The target is ThiO, a thiamine biosynthesis oxidoreductase from Actinomycetes, shown here as a sequence that may be one domain of the protein.

Target sequence: MSSLSDVDAHTVVIANGIDAPALWPGLPIRPVKGEVLRLRWRPGCMPLPQRVIRARVRGRQVYLVPRSDGVVVGATQYEHGRDTAPVVSGVRDLLDDACTVLPALGEYELAECEAGLRPMTPDNLPLVQRLDSRTLVAAGHGRSGFLLAPWTAEQIVSELVSVGAAS

The binder is a minibinder of 88 residues.

Starting binder sequence: EKHIMDLEKYGAGYEAESNGIVLRFLKGARLRIRVKENDERFIIPLKSDAKVVLEDNIIVIAYDDGNIRVIEMWVEGDEIWVEIEDYN

Co-folded model of the target and the binder:
């Protein structure tokens, strides 16, 4: 689906995340890139942390999440368009900060570097509203998408009932 | 938060000073900080001779070269929170 003009439905709900502005220009939904690292424990390394550790290291935020075989380190937060490449400066900063908090992680294996895009709005809440007589938007859930889905569904139903009554 | 950390010393010298308990560690010592509430351990190798002061949930590492690292640690729910600042 590359254009709303290709849709002949009575009512259209735009719910395609960071792609929503392509269907309706001016929607305040932007991609936010986050890089994470997966560090794998190796025989001879100090034990994994038992708890999630959230840190701020000289102003940068980092979290360390234990997994069965290692630690997930994250996350950078950039507004660099739609690029999903993990970049050296982000990986360097995450490693520096993680090793400042837990120096023993320096002996772990750097197993993966990943980046993903999250849809964000200016107020960090989903955008659920009527755009015109036949078009609704429900996007921009960011990191909270799965937690906010029931609320979003209720808002969409409310708007659809209103449209049905008017028409 | 009350004292959530115990400072443990590895193979280093230490001394007490007149303005309270100040632990002096030699280069190469490894500070072992234990979070009391969940027995989580943080090991900090010292890059040079340092005075270490523990007050409540704050650790001050004052290296003899003039660098100072301040570490604040606390627990919220099931997570450990850490703030680290460096000063010259």
């Amino acid at each position: 689906m590359s254009s709303l003009s290709d849709v002949d439905a009575h009512t259209v709900v735009i719910a395609n995340g960071i792609d929503a502005p392509a269907l309706w220009p001016g929607l305040p939904i932007r991609p936010v890139k986050g890089e994470v690292l997966r560090l794998r424990w190796r025989p001879g390394c100090m034990p994994l942390p038992q708890r999630v550790i959230r840190a701020r290291v000289r102003g940068r935020q980092v979290y360390l999440v234990p997994r069965s075989d290692g630690v997930v380190v994250g996350a950078t937060q950039y507004e660099h368009g739609r690029d999903t490449a993990p970049v050296v400066s982000g990986v360097r900063d995450l490693l520096d900060d993680a090793c400042t908090v837990l120096p023993a992680l320096g002996e772990y294996e750097l197993a993966e570097c990943e980046a993903g895009l999250r849809p964000m709005t200016p107020d960090n809440l989903p955008l659920v509203q009527r755009l015109d007589s036949r078009t609704l938007v429900a996007a921009g859930h960011g990191r909270s998408g799965f937690l906010l889905a029931p609320w979003t569904a209720e808002q969409i139903v409310s708007e659809l009932v209103s449209v049905g009554a008017a028409s | 938060e009350k004292h959530i950390m115990d400072l443990e010393k590895y193979g280093a010298g230490y001394e007490a000073e007149s303005n309270g308990i100040v632990l002096r560690f030699l280069k190469g010592a490894r500070l072992r900080i234990r979070v009391k509430e969940n027995d989580e351990r943080f090991i900090i190798p010292l890059k040079s001779d340092a005075k270490v002061v523990l007050e409540d949930n704050i650790i001050v590492i004052a290296y003899d070269d003039g660098n100072i690292r301040v570490i604040e640690m606390w627990v919220e729910g099931d997570e450990i929170w850490v703030e680290i600042e460096d000063y010259n």

No measured affinities support anything said here about binding; the structures and the outcomes are all computed.

In the starting model, the binder lays its strand 9 beside a target strand running from I53 to V57. Backbone hydrogen bonds from binder I80, V82 and I84 tie the two together, reaching target V52, R54, R56 and R58. That stretch of the target is rich in arginine, and the binder meets it with acids: D78 forms a salt bridge with target R51, E79 with R54, E83 with R56 and D86 with R58. Binder strand 5 covers a second area, where E40 meets target P49 and Q50, F42 meets I53 and L102, and P45 meets P103. Binder R69, on strand 8, is an oddity, a positive charge close to the target's own R58.

Each candidate below applies one or two swaps to the parent sequence, meaning the best design so far. A swap stays only if the candidate is predicted to bind better.

Problem: The candidate combines F42→Y and D86→L. In the parent sequence, binder F42 on strand 5 rests against target I53 and L102, while binder D86 on strand 9 forms a salt bridge with target R58. Is the pair harmful or helpful?

Solution: Harmful, apparently, and by a large margin in the predictions. The parent sequence stays as it was. The model no longer places the complex with confidence, so no new contacts can be read. Losing the negative charge beside R58 probably hurts, but the two swaps come together and their shares can't be separated.

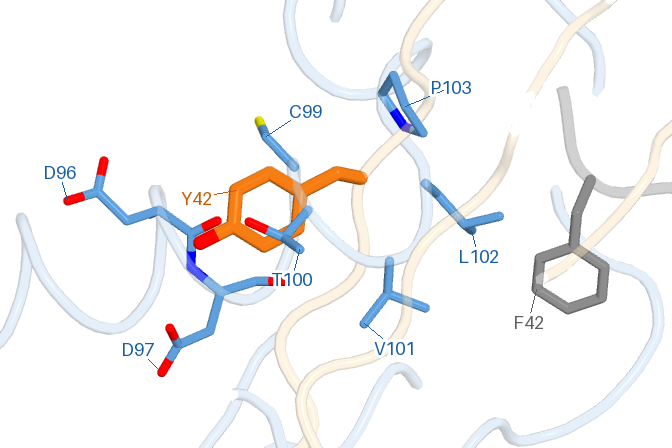
Binder F42→Y, laid onto the earlier design's pose, with the old side chain in gray, the new one in orange and target residues, including T100, V101, L102 and P103, in blue. In every panel, a dashed line is a polar contact in that particular model; the description keeps to bonds found in a majority of the models.

Problem: Now E1→Q joins I44→L. Binder E1 is in a loop and I44 is on strand 5; neither has a steady contact with the target. Is predicted binding better after these swaps, or not?

Solution: Better, yes, by the model's estimate, and both swaps enter the parent sequence. Q1 still touches nothing on the target, whereas L44 now rests against target P103. A nonpolar side chain meeting a proline is a plausible source of the gain, though this candidate alone can't show which swap matters.

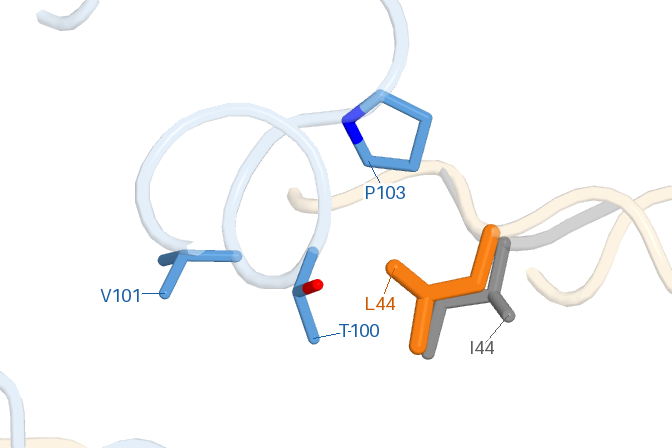
Binder I44→L, with target T100, V101 and P103 drawn.

Problem: Next come E79→D and I84→T, both on binder strand 9. E79 contacts target V52 and R54 and forms a salt bridge with R54. I84 pairs through its backbone with target R56 and R58, and its side chain lies against V57, T100 and V101. Assess whether the pair damages predicted binding to the target.

Solution: It does; predicted binding suffers badly, and neither swap is kept. The pose becomes too uncertain to list contacts. D79 keeps the acid's charge on a shorter side chain, and T84 is smaller and more polar than isoleucine. Either change could weaken the fit, and nothing here tells them apart.

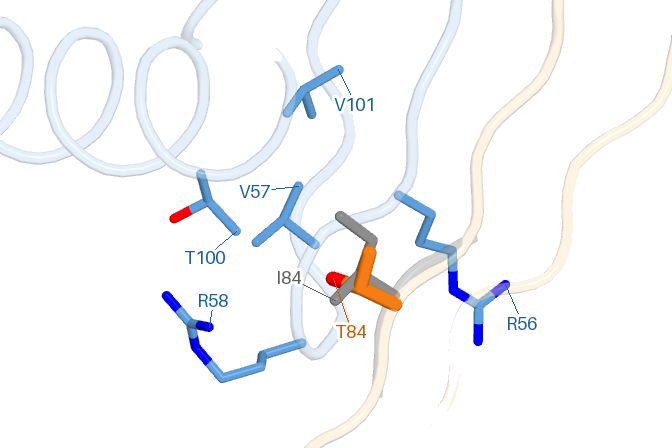
Binder I84→T, with target R56, V57, R58, T100 and V101 drawn.

Problem: This candidate has a single swap, N38→L. Binder N38 is in a loop, where it sits against target R51. True or false: compared with the parent sequence, the swap changes predicted binding to the target very little.

Solution: False; predicted binding improves, and L38 joins the parent sequence. The contact looks the same as before, L38 against R51. The swap exchanges a polar side chain for a nonpolar one, but the contacts don't explain why that should help.

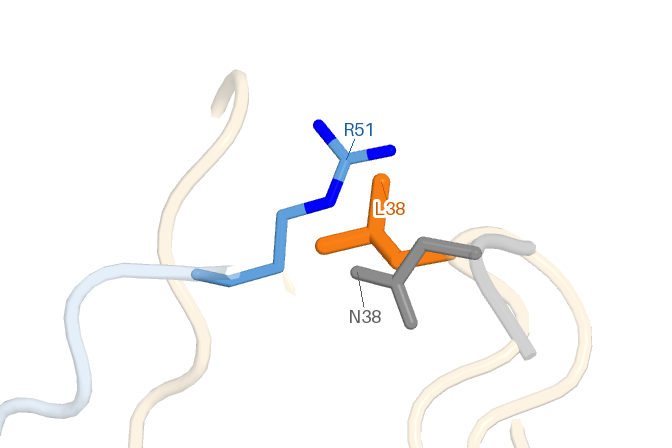
Binder N38→L, with target R51 drawn.

Problem: Take I80→Q, in the middle of binder strand 9. The side chain of I80 lies against target R51, and its backbone hydrogen-bonds with the backbone of target V52 and R54. What's the effect of the swap on predicted binding to the target?

Solution: Negative, and strongly so. I80 remains in the parent sequence. The model loses its confident placement of the binder, leaving no contacts to compare. Glutamine is polar where isoleucine is nonpolar, which suggests that this position needs a greasy side chain as well as its backbone pairing.

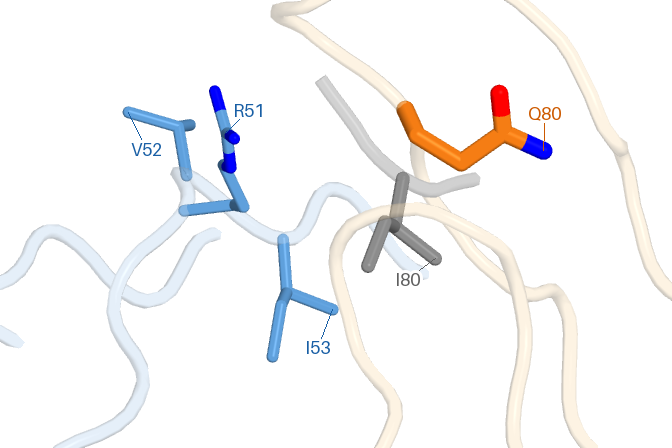
Binder I80→Q, laid onto the earlier design's pose, with target R51, V52 and I53 drawn.

Problem: A12→S alters a binder loop residue with no steady contact with the target. Honestly, is the swap bad news for predicted binding?

Solution: No, good news: predicted binding rises, and S12 is carried forward. The new serine doesn't touch the target either. The one gain listed is elsewhere, where binder E40 now also contacts target R51. How a small polar side chain away from the interface would bring that about isn't clear from the contacts.

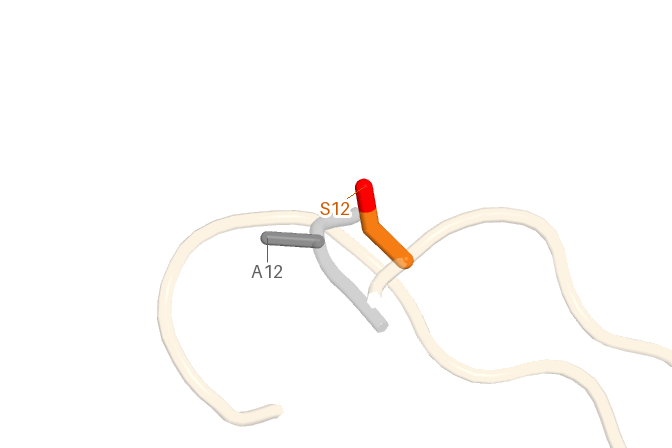
Binder A12→S, with the old binder laid onto the new pose; no target residue is close enough to be drawn.

Problem: E85→L replaces an acid on binder strand 9. E85 makes only slight contact with target R58 and G59. Is the swap harmful or helpful?

Solution: Harmful, apparently, in a plain but not drastic way, so the parent sequence keeps E85. L85 has no steady contact with the target. The likely cost is the loss of a negative charge near the positive R58.

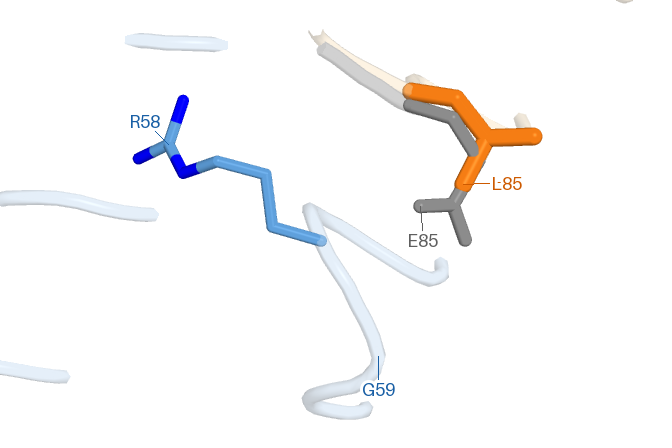
Binder E85→L, with target R58 and G59 drawn.

Problem: I84→L tests binder position 84 by itself. I84 pairs through its backbone with target R56 and R58 and lays its side chain against V57, T100 and V101. Is predicted binding better after the swap, or not?

Solution: Not. It's much worse, and I84 stays. The model can't settle on a pose. Leucine is as nonpolar as isoleucine and the same size, so greasiness alone doesn't seem to be enough; the shape of the side chain probably matters here.

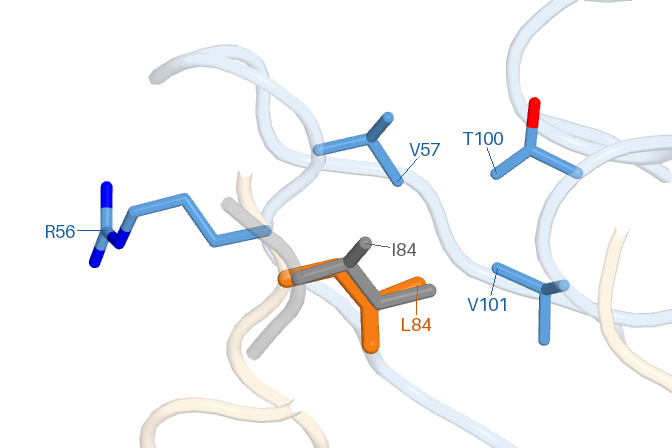
Binder I84→L, with target R56, V57, T100 and V101 drawn.

Problem: E85→D returns to the strand 9 position that lightly touches target R58 and G59, this time exchanging one acid for another. Assess whether the swap damages predicted binding to the target.

Solution: It doesn't; predicted binding is stable. With no gain to bank, the parent sequence keeps E85. D85 makes the same slight contacts. The negative charge survives while the side chain gets shorter, so charge seems to count for more than length at this edge position.

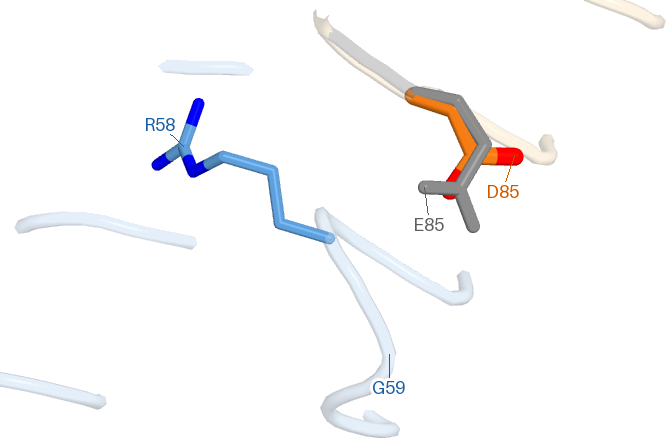
Binder E85→D, with target R58 and G59 drawn.

Problem: P45→K puts a long, positively charged side chain on binder strand 5, where P45 now rests against target P103. True or false: compared with the parent sequence, the swap changes predicted binding to the target very little.

Solution: False; predicted binding deteriorates sharply, and P45 is retained. No trustworthy pose emerges. The likely reason is that a charged lysine is a poor replacement for a nonpolar residue facing a proline.

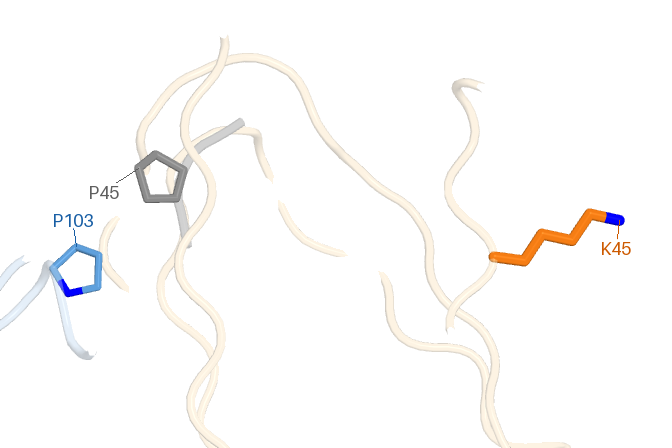
Binder P45→K, laid onto the earlier design's pose, with target P103 drawn.

Problem: R69→Q and D86→A arrive together. Binder R69 on strand 8 holds its positive charge close to that of target R58, and binder D86 on strand 9 forms a salt bridge with the same R58. What's the effect of the pair on predicted binding to the target?

Solution: Negative, by a wide margin, and both swaps are dropped. The predicted pose is no longer reliable. Q69 removes a like-charge clash, which might have been expected to help, but A86 removes the acid that answers R58. That second loss may dominate, though the pair doesn't prove it.

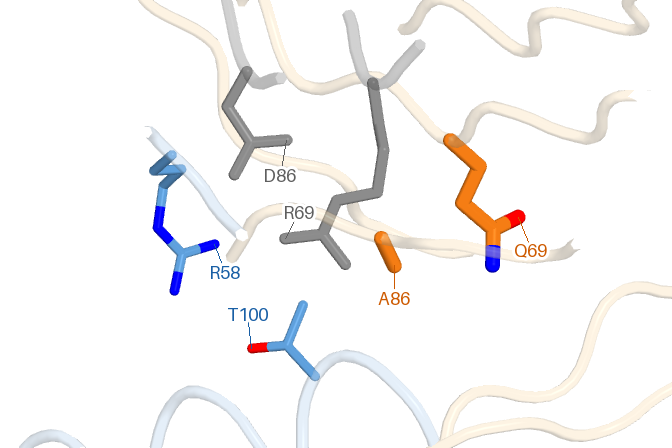
Binder R69→Q and D86→A, laid onto the earlier design's pose, with target R58 and T100 drawn.

Problem: R69→Y is paired with I84→N. Binder R69 is the residue near target R58; binder I84 has its backbone pairing with R56 and R58 and its nonpolar contacts with V57, T100 and V101. Is this pair bad news for predicted binding?

Solution: Yes, predicted binding suffers heavily, and the parent sequence is unchanged. Again the complex can't be placed with confidence. Polar N84 is a poor match for the nonpolar contacts of I84, a likely contributor, while the part played by Y69 remains unknown.

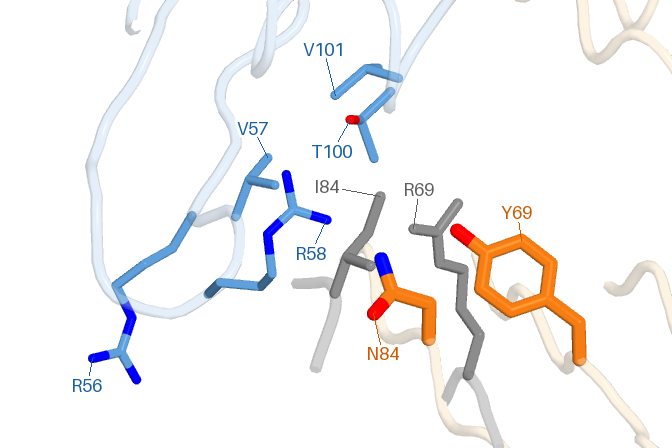
Binder R69→Y and I84→N, laid onto the earlier design's pose, with target R56, V57, R58, T100 and V101 drawn.

Problem: V82→I makes a nonpolar side chain slightly larger. Binder V82, on strand 9, rests against target A55 and pairs through its backbone with R54 and R56. Is the swap harmful or helpful?

Solution: Harmful, apparently; predicted binding is worse, and V82 remains. I82 keeps the backbone pairing and the A55 contact and adds one with target I53. Elsewhere, however, binder E40 loses R51 and binder F42 loses V101. The extra bulk may be what disturbs these neighbors.

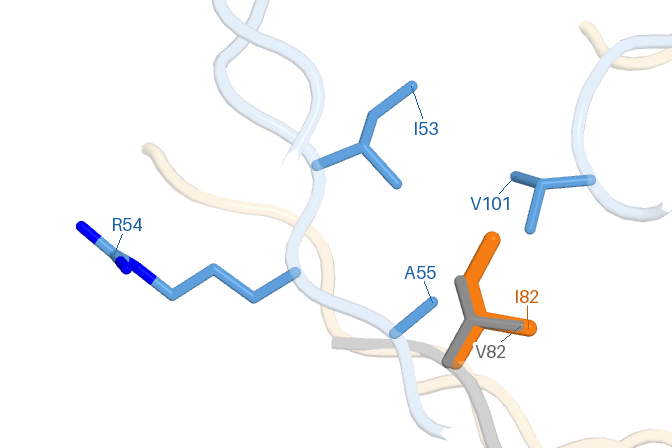
Binder V82→I, with target I53, R54, A55 and V101 drawn.

Problem: L44→I puts the starting residue back on binder strand 5, where L44 now contacts target P103. Is predicted binding better after the swap, or not?

Solution: Not. It's worse, and L44 stays. I44 has no steady contact with the target. Leucine and isoleucine match in size and polarity, so the difference probably lies in shape. Because this swap stands alone, it supports the idea that L44 contributed to the earlier gain made alongside E1→Q.

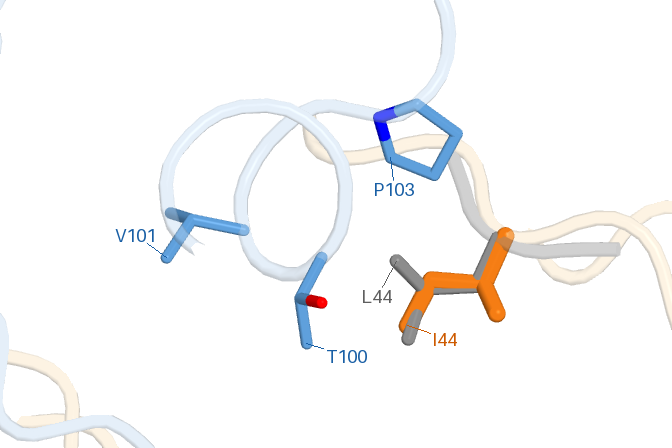
Binder L44→I, with target T100, V101 and P103 drawn.

Problem: L38→M and R69→M place two methionines in the binder. L38, in its loop, sits against target R51; R69 is the positive charge near target R58. Assess whether the pair damages predicted binding to the target.

Solution: It does; predicted binding suffers greatly, and neither methionine is adopted. M38 still rests against R51, and M69 just grazes R58. Binder E40 loses its contact with R51. These modest changes don't account for so large a drop, nor do they show which swap causes it.

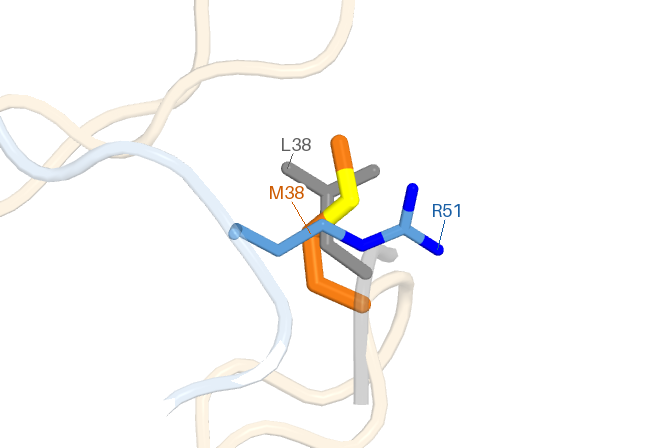
Binder L38→M, with target R51 drawn.

Problem: L7→P and V22→I both lie away from the target. Binder L7 is in a loop and V22 is on strand 3, and neither has a steady contact with it. True or false: compared with the parent sequence, the pair changes predicted binding to the target very little.

Solution: False; predicted binding deteriorates severely, and L7 and V22 are kept. The new residues don't touch the target, yet binder E40 loses R51 and F42 loses V101. Proline is unusually rigid, so P7 may disturb the binder's own fold, but I22 can't be ruled out.

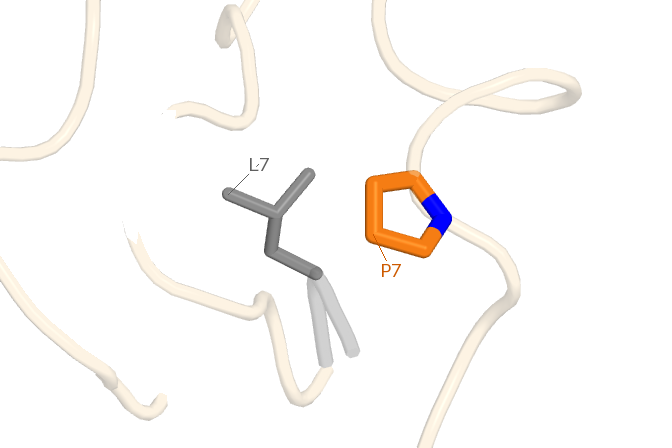
Binder L7→P, with the old binder laid onto the new pose; no target residue is close enough to be drawn.

Problem: E40→Q comes with D86→E. Binder E40, on strand 5, contacts target P49, Q50 and R51, and its side chain hydrogen-bonds to the backbone of Q50 and R51. Binder D86 holds its salt bridge with target R58. What's the effect of the pair on predicted binding to the target?

Solution: Negative, and the drop is large; the parent sequence keeps both acids. E86 preserves the R58 salt bridge. Q40 keeps its hydrogen bonds and its contact with P49, but no longer rests against Q50 or R51. Losing a negative charge near R51 is a reasonable suspect, although E86 isn't cleared.

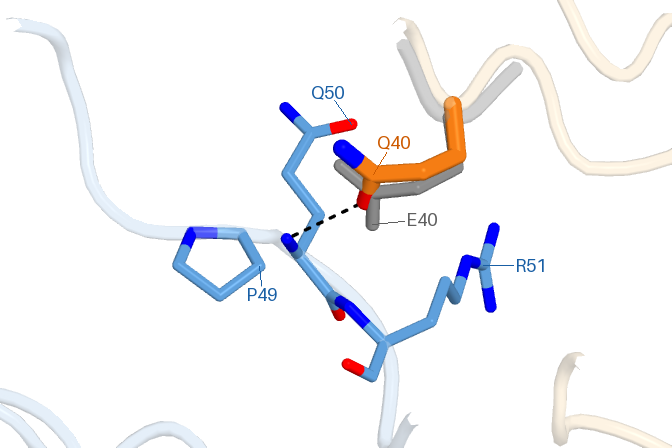
Binder E40→Q, with target P49, Q50 and R51 drawn.

Problem: E79→V exchanges an acid on binder strand 9 for a nonpolar residue. E79 contacts target V52 and R54 and forms a salt bridge with R54. Is the swap bad news for predicted binding?

Solution: Yes, predicted binding suffers badly, and E79 stays. V79 still rests against V52 and R54, but the salt bridge is gone. Binder L38 gains a backbone hydrogen bond to target R51, and I43 gains a contact with M46. Against that, F42 loses V101, L44 loses P103 and I80 loses R51. The missing charge opposite R54 is the likeliest cause.

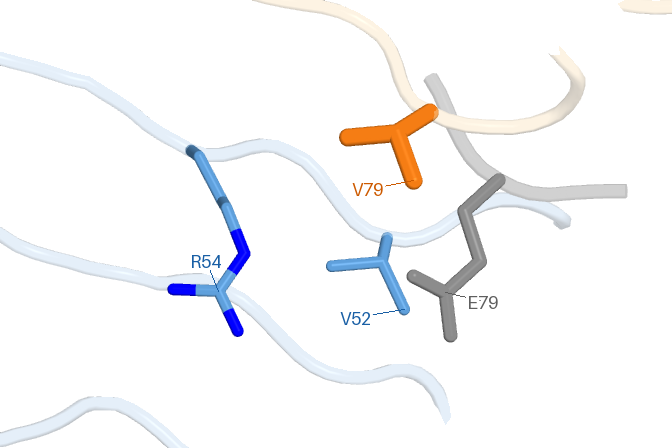
Binder E79→V, with the old binder laid onto the new pose and target V52 and R54 drawn.

The best design overall is therefore the parent sequence as it now stands, the start plus E1→Q, I44→L, N38→L and A12→S. It is predicted to bind far better than the start.

Final binder sequence: QKHIMDLEKYGSGYEAESNGIVLRFLKGARLRIRVKELDERFILPLKSDAKVVLEDNIIVIAYDDGNIRVIEMWVEGDEIWVEIEDYN

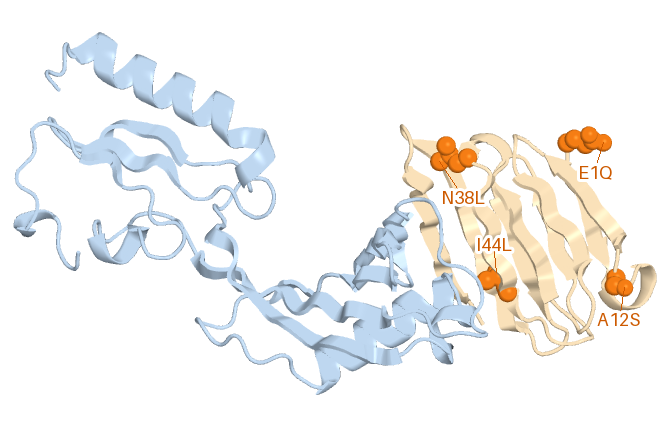
The whole final complex, with the target in pale blue, the binder in pale orange and the side chains that differ from the start as orange spheres.

What does this target want from a binder? The predictions favor a strand that pairs with target residues 52 to 58 and sets acids against the arginines. E79 opposite R54 has the clearest support, since valine alone in its place is very costly. D86 opposite R58 looks important too, but every swap there came with another. At the edge, position 85 accepts either acid but not leucine. E83 and D78 also form salt bridges, with R56 and R51, but remain untested.

Between the acids, the strand needs nonpolar side chains of the right shape: isoleucine at 80 and 84, and valine rather than isoleucine at 82. On strand 5, the predictions favor leucine at 44 and proline at 45, both against P103, and they disfavor lysine at 45. F42 and E40 are best left alone, though their swaps were never tried singly. Leucine at 38 is favored over asparagine, for reasons the contacts don't show.

Two cautions remain. R69 looks like a flaw beside R58, yet every candidate that replaced it fared far worse, always with a second swap present. And residues far from the target aren't free to change: S12 is predicted to help, while L7→P with V22→I is predicted to do great harm.